User: The target is the beta subunit of a Metallosphaera Fe-S hydro-lyase, tartrate/fumarate subfamily.

Target sequence: MSKLETPLKEDVVQSLRLGEEVYLSGKIYIMRDATLRRIFEQGVAPPVNLKDQVVFFGAPSFTKDSNGYTILSVGVTTSQRMEKYIPRLLNELGVKGIVGKGELSERMNPEFSRAKSVYLLFVGGAAALATSSIQRVNKVWWEDLRGEALFEVEVNSLGPAFVAIDAQGGNLLMENREKVLRNLNALLKEE

Starting binder: SRRLRRAIARLAKQILREAEEEAEEGEGDEDEDAAEEFADVILFLNSLIEQFKQKDPEDPDSFKNAVRRAAARNPGVPQSVVDRLLSALN

This is the structural model for those sequences.
């Protein structure tokens, strides 16, 4: 179990090992399809410097009043939807950590090692824990995108999340799938 | 028994194959749940296999306990998957 503070330093990211349970504290950036399309397909510069930051693929449900935003829940988005944007987040914007759910295609593994970055996996049932970790909404950009806007939030112990792609390009789900198959095949051959 | 272990291993392989096929056959954004379930099935089965490597179950009750422990460690796994394994032990 590791407690990580954002922004993520390269040496901290490089020390993380596959399957390590992590908890994030500090600022994180929540975004999904519409924000990513605005940046990478419509060519709109990000309104904040994302170097060394953590991007959380999701969409908040929220209320807004004269004092600001209150997050009611955060939907975690399947990271596979965002694969075409991940290399650009890592290499062009300098993002050091991506939080999401589900596996990524194996072609993403070298992108994380090249960028010395990490993919942090939320498993099923964790959405309520993600919501409870949010301390405040610092800023919202592109409010016209509603829940798919860019949110900067402050979190305390966001997790558990697991290192699913490490900075060496290792992939937890690939390793586990291979291990499971080997062991099940061995059981089928025992006499 | 060896026969019980082989039957359970065969069922676990079938479960893994089915989850993989569901994730591969998904239609656009509606298949997000299938992709998430596939990841959760992999992690659950790995937990179960690791328990077998630590202490091989000797009887159906020991196996059921291993399944329950793996499910407790992997709350995202579909309950239907857990129930199929438990039901195979009667």
């Amino acid at each position: 179990m590791s407690k990580l503070e954002t922004p993520l330093k390269e040496d901290v990211v490089q020390s993380l090992r596959l399957g390590e349970e992590v908890y994030l504290s500090g600022k994180i950036y929540i975004m999904r399809d519409a924000t990513l399309r605005r940046i990478f397909e419509q060519g709109v510069a990000p309104p904040v410097n994302l170097k060394d930051q953590v991007v959380f693929f999701g969409a908040p449900s929220f209320t807004k009043d004269s004092n600001g935003y209150t997050i009611l829940s955060v939907g975690v988005t399947t990271s596979q939807r965002m694969e075409k944007y991940i290399p650009r987040l890592l290499n062009e914007l300098g993002v050091k950590g991506i939080v999401g759910k589900g596996e990524l295609s194996e072609r993403m593994n070298p992108e994380f090692s090249r960028a010395k970055s990490v993919y942090l996996l939320f498993v099923g049932g964790a959405a309520a824990l993600a919501t409870s970790s949010i301390q405040r909404v610092n800023k919202v950009w592109w409010e016209d995108l509603r829940g798919e806007a860019l949110f900067e939030v402050e979190v305390n112990s966001l997790g558990p999340a697991f290192v699913a792609i490490d900075a060496q390009g290792g992939n937890l789900l690939m390793e586990n799938r291979e291990k499971v198959l080997r062991n099940l095949n061995a059981l089928l051959k025992e006499e | 028994s060896r026969r019980l272990r082989r039957a359970i291993a065969r069922l676990a392989k079938q479960i893994l194959r089915e989850a993989e096929e569901e994730a591969e056959e998904g239609e656009g954004d509606e298949d997000e749940d299938a992709a998430e379930e596939f990841a959760d099935v992999i992690l659950f089965l790995n937990s179960l296999i690791e328990q077998f490597k630590q202490k091989d179950p000797e009887d159906p009750d020991s196996f059921k306990n291993a399944v329950r422990r793996a499910a407790a460690r992997n709350p995202g796994v579909p309950q239907s998957v857990v129930d199929r394994l438990l039901s195979a032990l009667n």

Expert: All structures and outcomes here come from computer predictions, with no experimental confirmation.

User: If I introduce R10K+L16N+D40E into the binder, does predicted binding go down?

Expert: Yes, it drops sharply. Originally, Arg10 and Leu16 rest against the target's Leu188 and Leu181, while Asp40 grazes its Val123 and Gly124. The variant cannot be placed reliably, so no single replacement can be blamed. The starting design remains the parent.

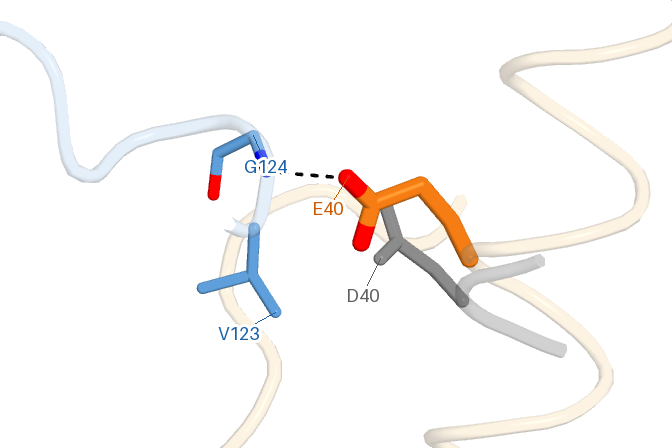
D40E near target Val123 and Gly124, with the old side chain gray, the new one orange and target residues blue. Throughout, dashed lines are the polar contacts of just the one model drawn; only those that persist from model to model count as bonds in the text.

User: What is the net effect of E50D?

Expert: A net gain in predicted binding. Asp50 keeps the salt bridge Glu50 makes with the target's Lys179, and the binder's Asn46 now packs against that lysine and hydrogen-bonds to it. The shorter acid may hold Lys179 where both can reach it. This becomes the parent.

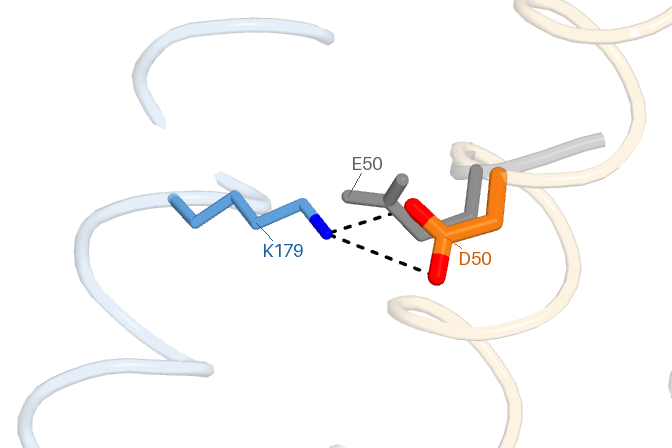
E50D beside target Lys179.

User: Would I49Y likely compromise the hold on the target?

Expert: Yes, the modelled hold weakens greatly. Ile49 sits against the target's Val180, Asn183 and Leu184. Tyrosine keeps Asn183 and reaches Leu187 but leaves the other two, and the binder's Asn46 loses its hydrogen bond. The ring seems too bulky for this spot.

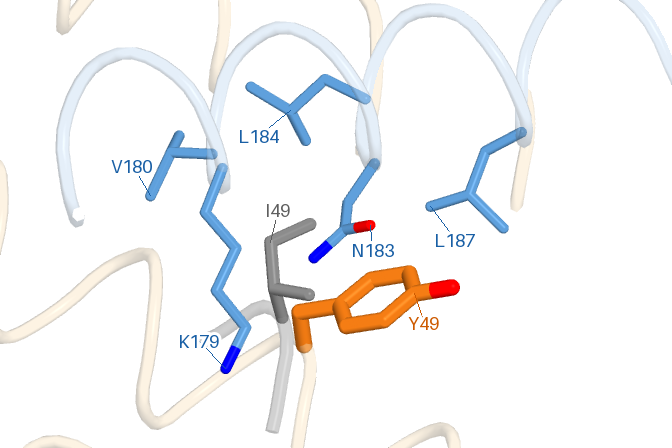
I49Y among target Val180, Asn183, Leu184 and Leu187.

User: If D50Q+K53N+G76N were made, would binding suffer?

Expert: Yes, predicted binding suffers badly. In the parent, Asp50 pairs with target Lys179, Lys53 hydrogen-bonds to target Asn183, and Gly76 bonds backbone to backbone with target Gly124. None of the new residues keeps a stable contact, and their individual costs cannot be separated.

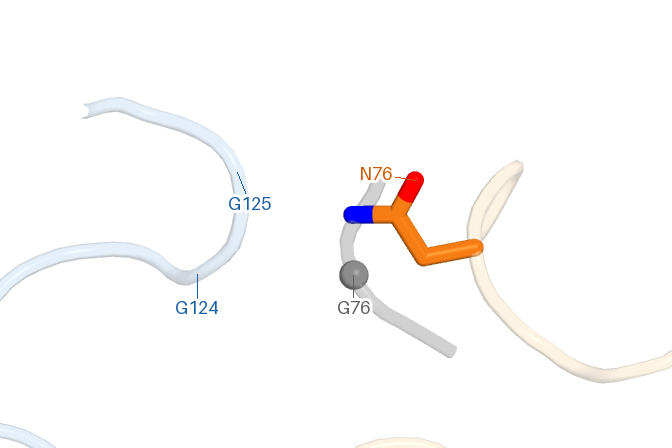
G76N near target Gly124 and Gly125.

User: Does the binder bind better with R2F+E30D+E32N?

Expert: Yes, it is predicted to. In the binder's loop, Asp30 gains a salt bridge to the target's Arg81, where Glu30 has no lasting contact. Asn32 gives up Glu32's bridge to that arginine but keeps the backbone hydrogen bond to target Thr78. Phe2 trades Arg2's hydrogen bond to target Glu191 for packing against Glu190 as well as Glu191. All three replacements join the parent, though this trial cannot divide the credit.

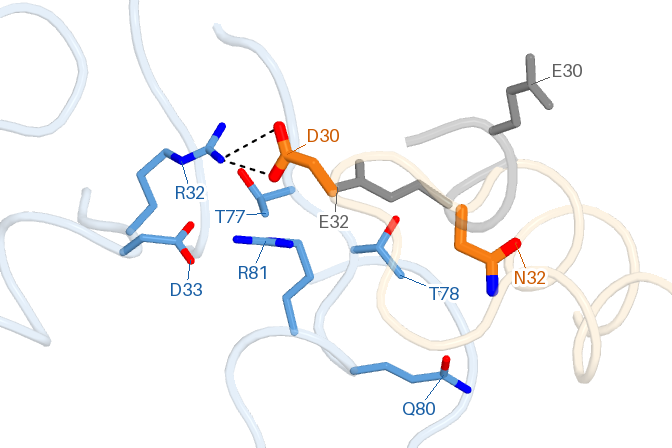
E30D and E32N near target Thr78 and Arg81.

User: In the model, does K13L tighten or loosen the complex?

Expert: Neither, it is about the same. Leucine lies against the target's Leu184 and Leu188 as Lys13 does, without the hydrogen bond to its Asn185. The lysine's carbon chain may matter more than its charged tip. The parent keeps Lys13.

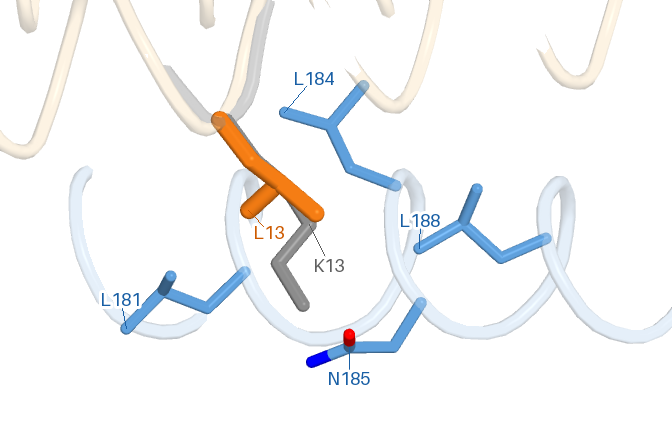
K13L beside target Leu184, Asn185 and Leu188.

User: If I introduce E36D+F38M+D50N, does binding go down?

Expert: Yes, the prediction drops. Asp36 preserves the salt bridge to target Lys101 but swaps Gly124 for Thr78, and Met38 meets target Glu103 as Phe38 does. Asn50 offers target Lys179 only a hydrogen bond in place of a salt bridge. Losing that charge or the Gly124 contact could explain the decline.

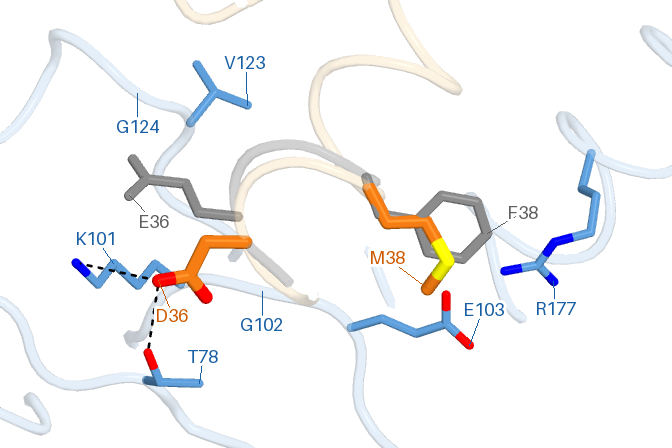
E36D and F38M near target Thr78, Lys101, Glu103 and Gly124.

User: What is the net effect of K13I+N32E+L43D?

Expert: A large predicted loss. Ile13 adds packing against target Leu181 but drops the bond to Asn185, and Glu32 touches target Thr78 and Arg81 without Asn32's backbone bond. Asp43 abandons the target's Leu172 and Leu173, and the binder's Glu36 loses its salt bridge. Putting a charge beside two leucines is a plausible cause, though not an isolated one.

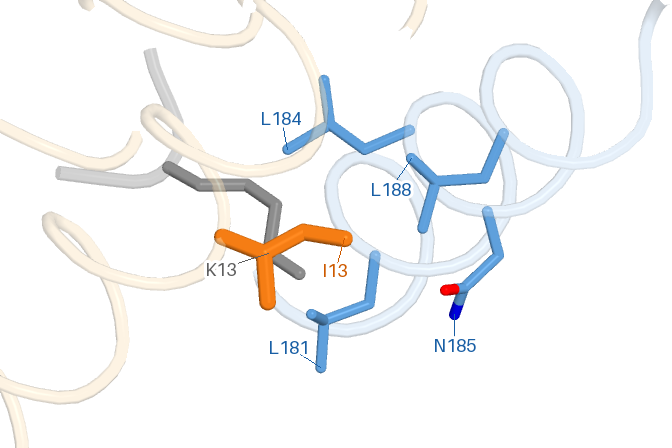
K13I among target Leu181, Leu184, Asn185 and Leu188.

User: Would N46P likely compromise the hold?

Expert: Yes, severely in the model. Asn46 packs against the target's Asn176 and Lys179 and hydrogen-bonds to the latter. Proline touches Asn176 and Val180 instead, and the salt bridge from the binder's Asp50 disappears too. Lacking a backbone NH, proline may also distort the second helix.

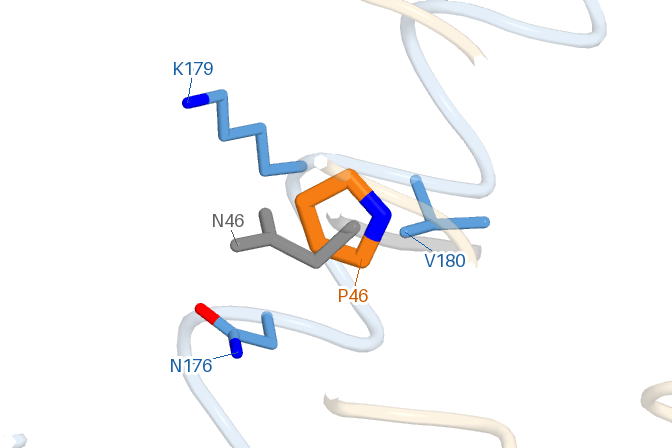
N46P beside target Asn176, Lys179 and Val180.

User: If F2R were made, would binding suffer?

Expert: No, predicted binding holds steady. Arginine regains its hydrogen bond to the backbone of target Glu191 and gives up the packing against Glu190. This suggests the earlier gain from R2F+E30D+E32N comes mainly from the loop pair. Phe2 stays in the parent.

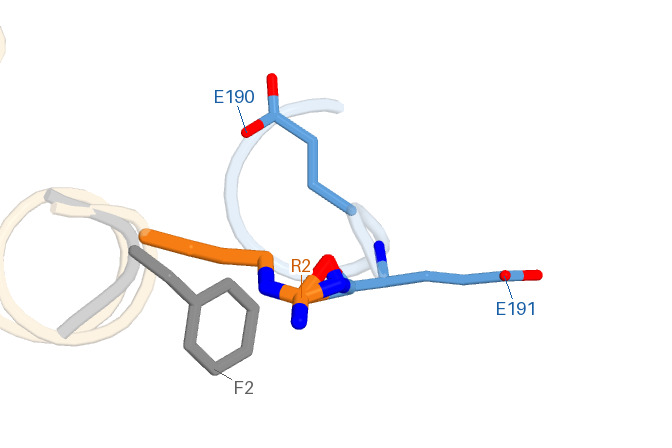
F2R beside target Glu190 and Glu191.

User: Does the binder bind better with E36S+I42N+L45F?

Expert: No, it is predicted to bind far worse. Ser36 still touches target Lys101 but loses the salt bridge and the Gly124 contacts. Ile42 spans the target's Leu173, Asn176 and Arg177, whereas Asn42 hydrogen-bonds to the first two and leaves the third. Phe45 meets target Val180 as Leu45 does. The new bonds apparently cannot repay the lost charge pairing and packing.

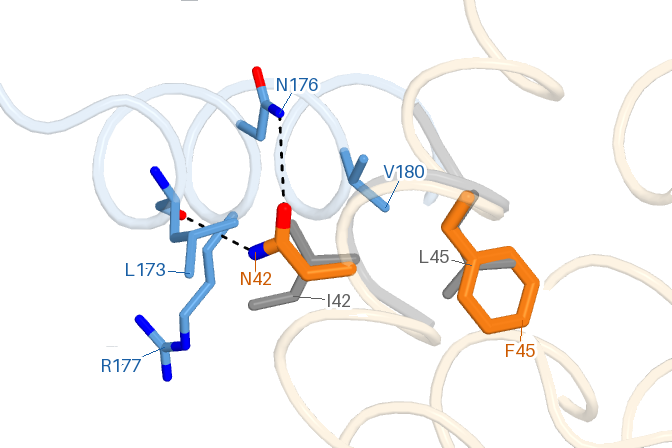
I42N and L45F against target Leu173, Asn176, Arg177 and Val180.

User: In the model, does R6S+A9I+A35V tighten or loosen the complex?

Expert: It loosens it greatly, leaving no trustworthy arrangement to inspect. In the parent, Arg6 packs against target Leu188 and bonds to its backbone, Ala9 nestles among the target's Leu184, Leu187 and Leu188, and Ala35 only brushes the target. Crowding at position 9 is one possible cause.

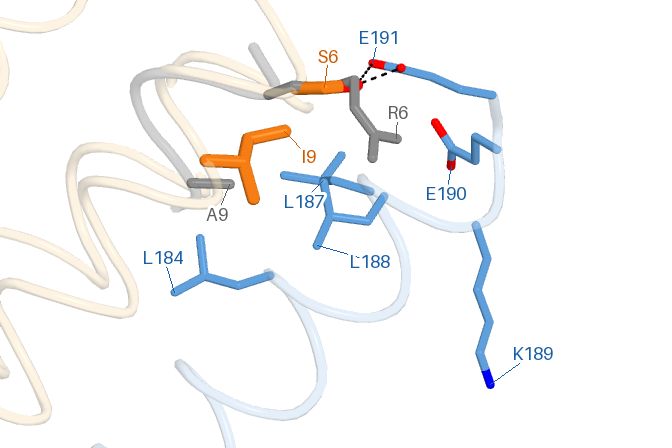
A9I and R6S near target Leu184, Leu187 and Leu188.

User: If I introduce R5T+I42E+F52Y, does binding go down?

Expert: Yes, predicted binding falls steeply. The trial removes Arg5's salt bridge to target Glu190, puts a charge where Ile42 meets target Leu173, and adds a hydroxyl to Phe52, which rests on target Leu187. The variant's position is too uncertain to show which matters most.

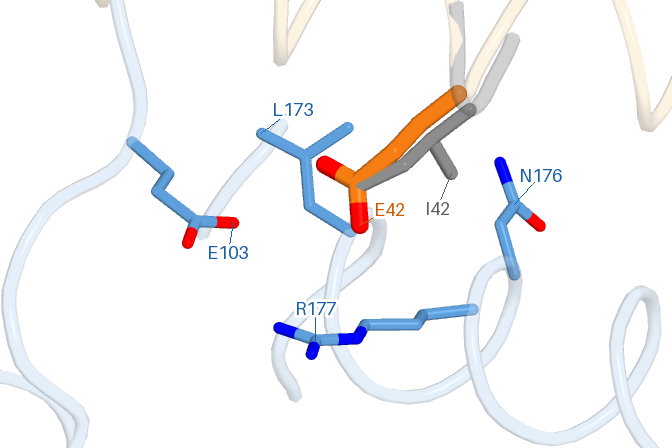
I42E near target Leu173, Asn176 and Arg177.

User: What is the net effect of D30K?

Expert: A large loss in predicted binding. Lys30 still touches the target's Arg81 and makes a backbone hydrogen bond with it, but Asp30's salt bridge is gone. Two positive charges now sit together, which probably accounts for the loss.

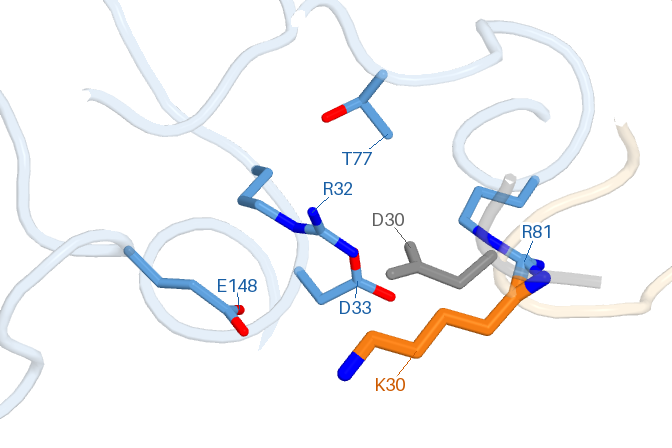
D30K near target Arg32 and Arg81.

User: Would N32Y likely compromise the hold?

Expert: Yes, the computed hold is much weaker. Tyrosine lies against the target's Thr78, Gln80 and Arg81 but loses Asn32's backbone bond to Thr78. The binder's Asp29 gains a salt bridge to Arg81, yet Ala9, Leu43 and Asn46 each lose packing. The ring may nudge both helices out of place.

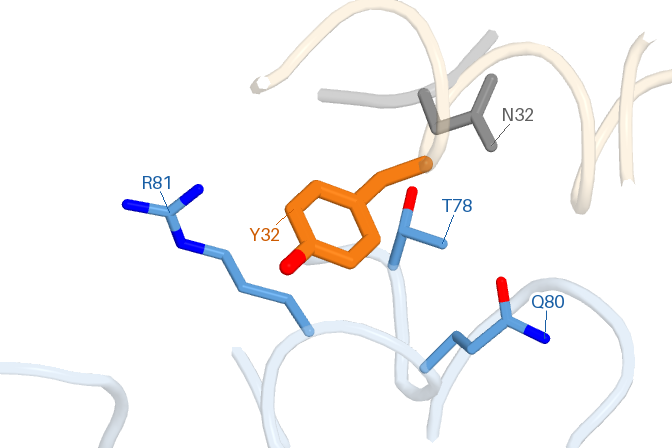
N32Y beside target Thr78, Gln80 and Arg81.

User: Which design comes out best overall?

Expert: The parent carrying R2F+E30D+E32N+E50D, with a confidently modelled interface and predicted binding far better than at the start.

Its sequence: SFRLRRAIARLAKQILREAEEEAEEGEGDDDNDAAEEFADVILFLNSLIDQFKQKDPEDPDSFKNAVRRAAARNPGVPQSVVDRLLSALN

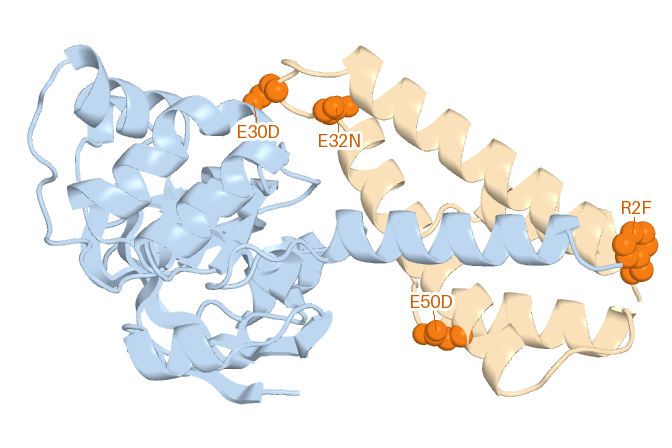
The final complex, with the target pale blue, the binder pale orange and side chains that differ from the start as orange spheres.

User: What does this target want from a binder?

Expert: The predictions favor two helices laying nonpolar side chains along the target's helix from Leu172 to Leu188. The binder's Ala9, Leu16, Ile42, Leu43, Leu45, Ile49 and Phe52 supply much of this surface, although only Ile49 is varied alone. Position 13 accepts lysine or leucine, and position 2 arginine or phenylalanine.

Around that core, they favor acids facing the target's positive charges: Asp30 at Arg81, Glu36 at Lys101, and Asp50, better than glutamate, at Lys179 with Asn46 alongside. Position 32 does well with a small polar residue that keeps the backbone bond to target Thr78.

They disfavor a positive charge at 30, tyrosine at 32 or 49, and proline at 46. Polar residues at 16, 42 or 43, a larger side chain at 9 and neutral ones at 36 or 50 also look risky, though that evidence comes only from combined replacements.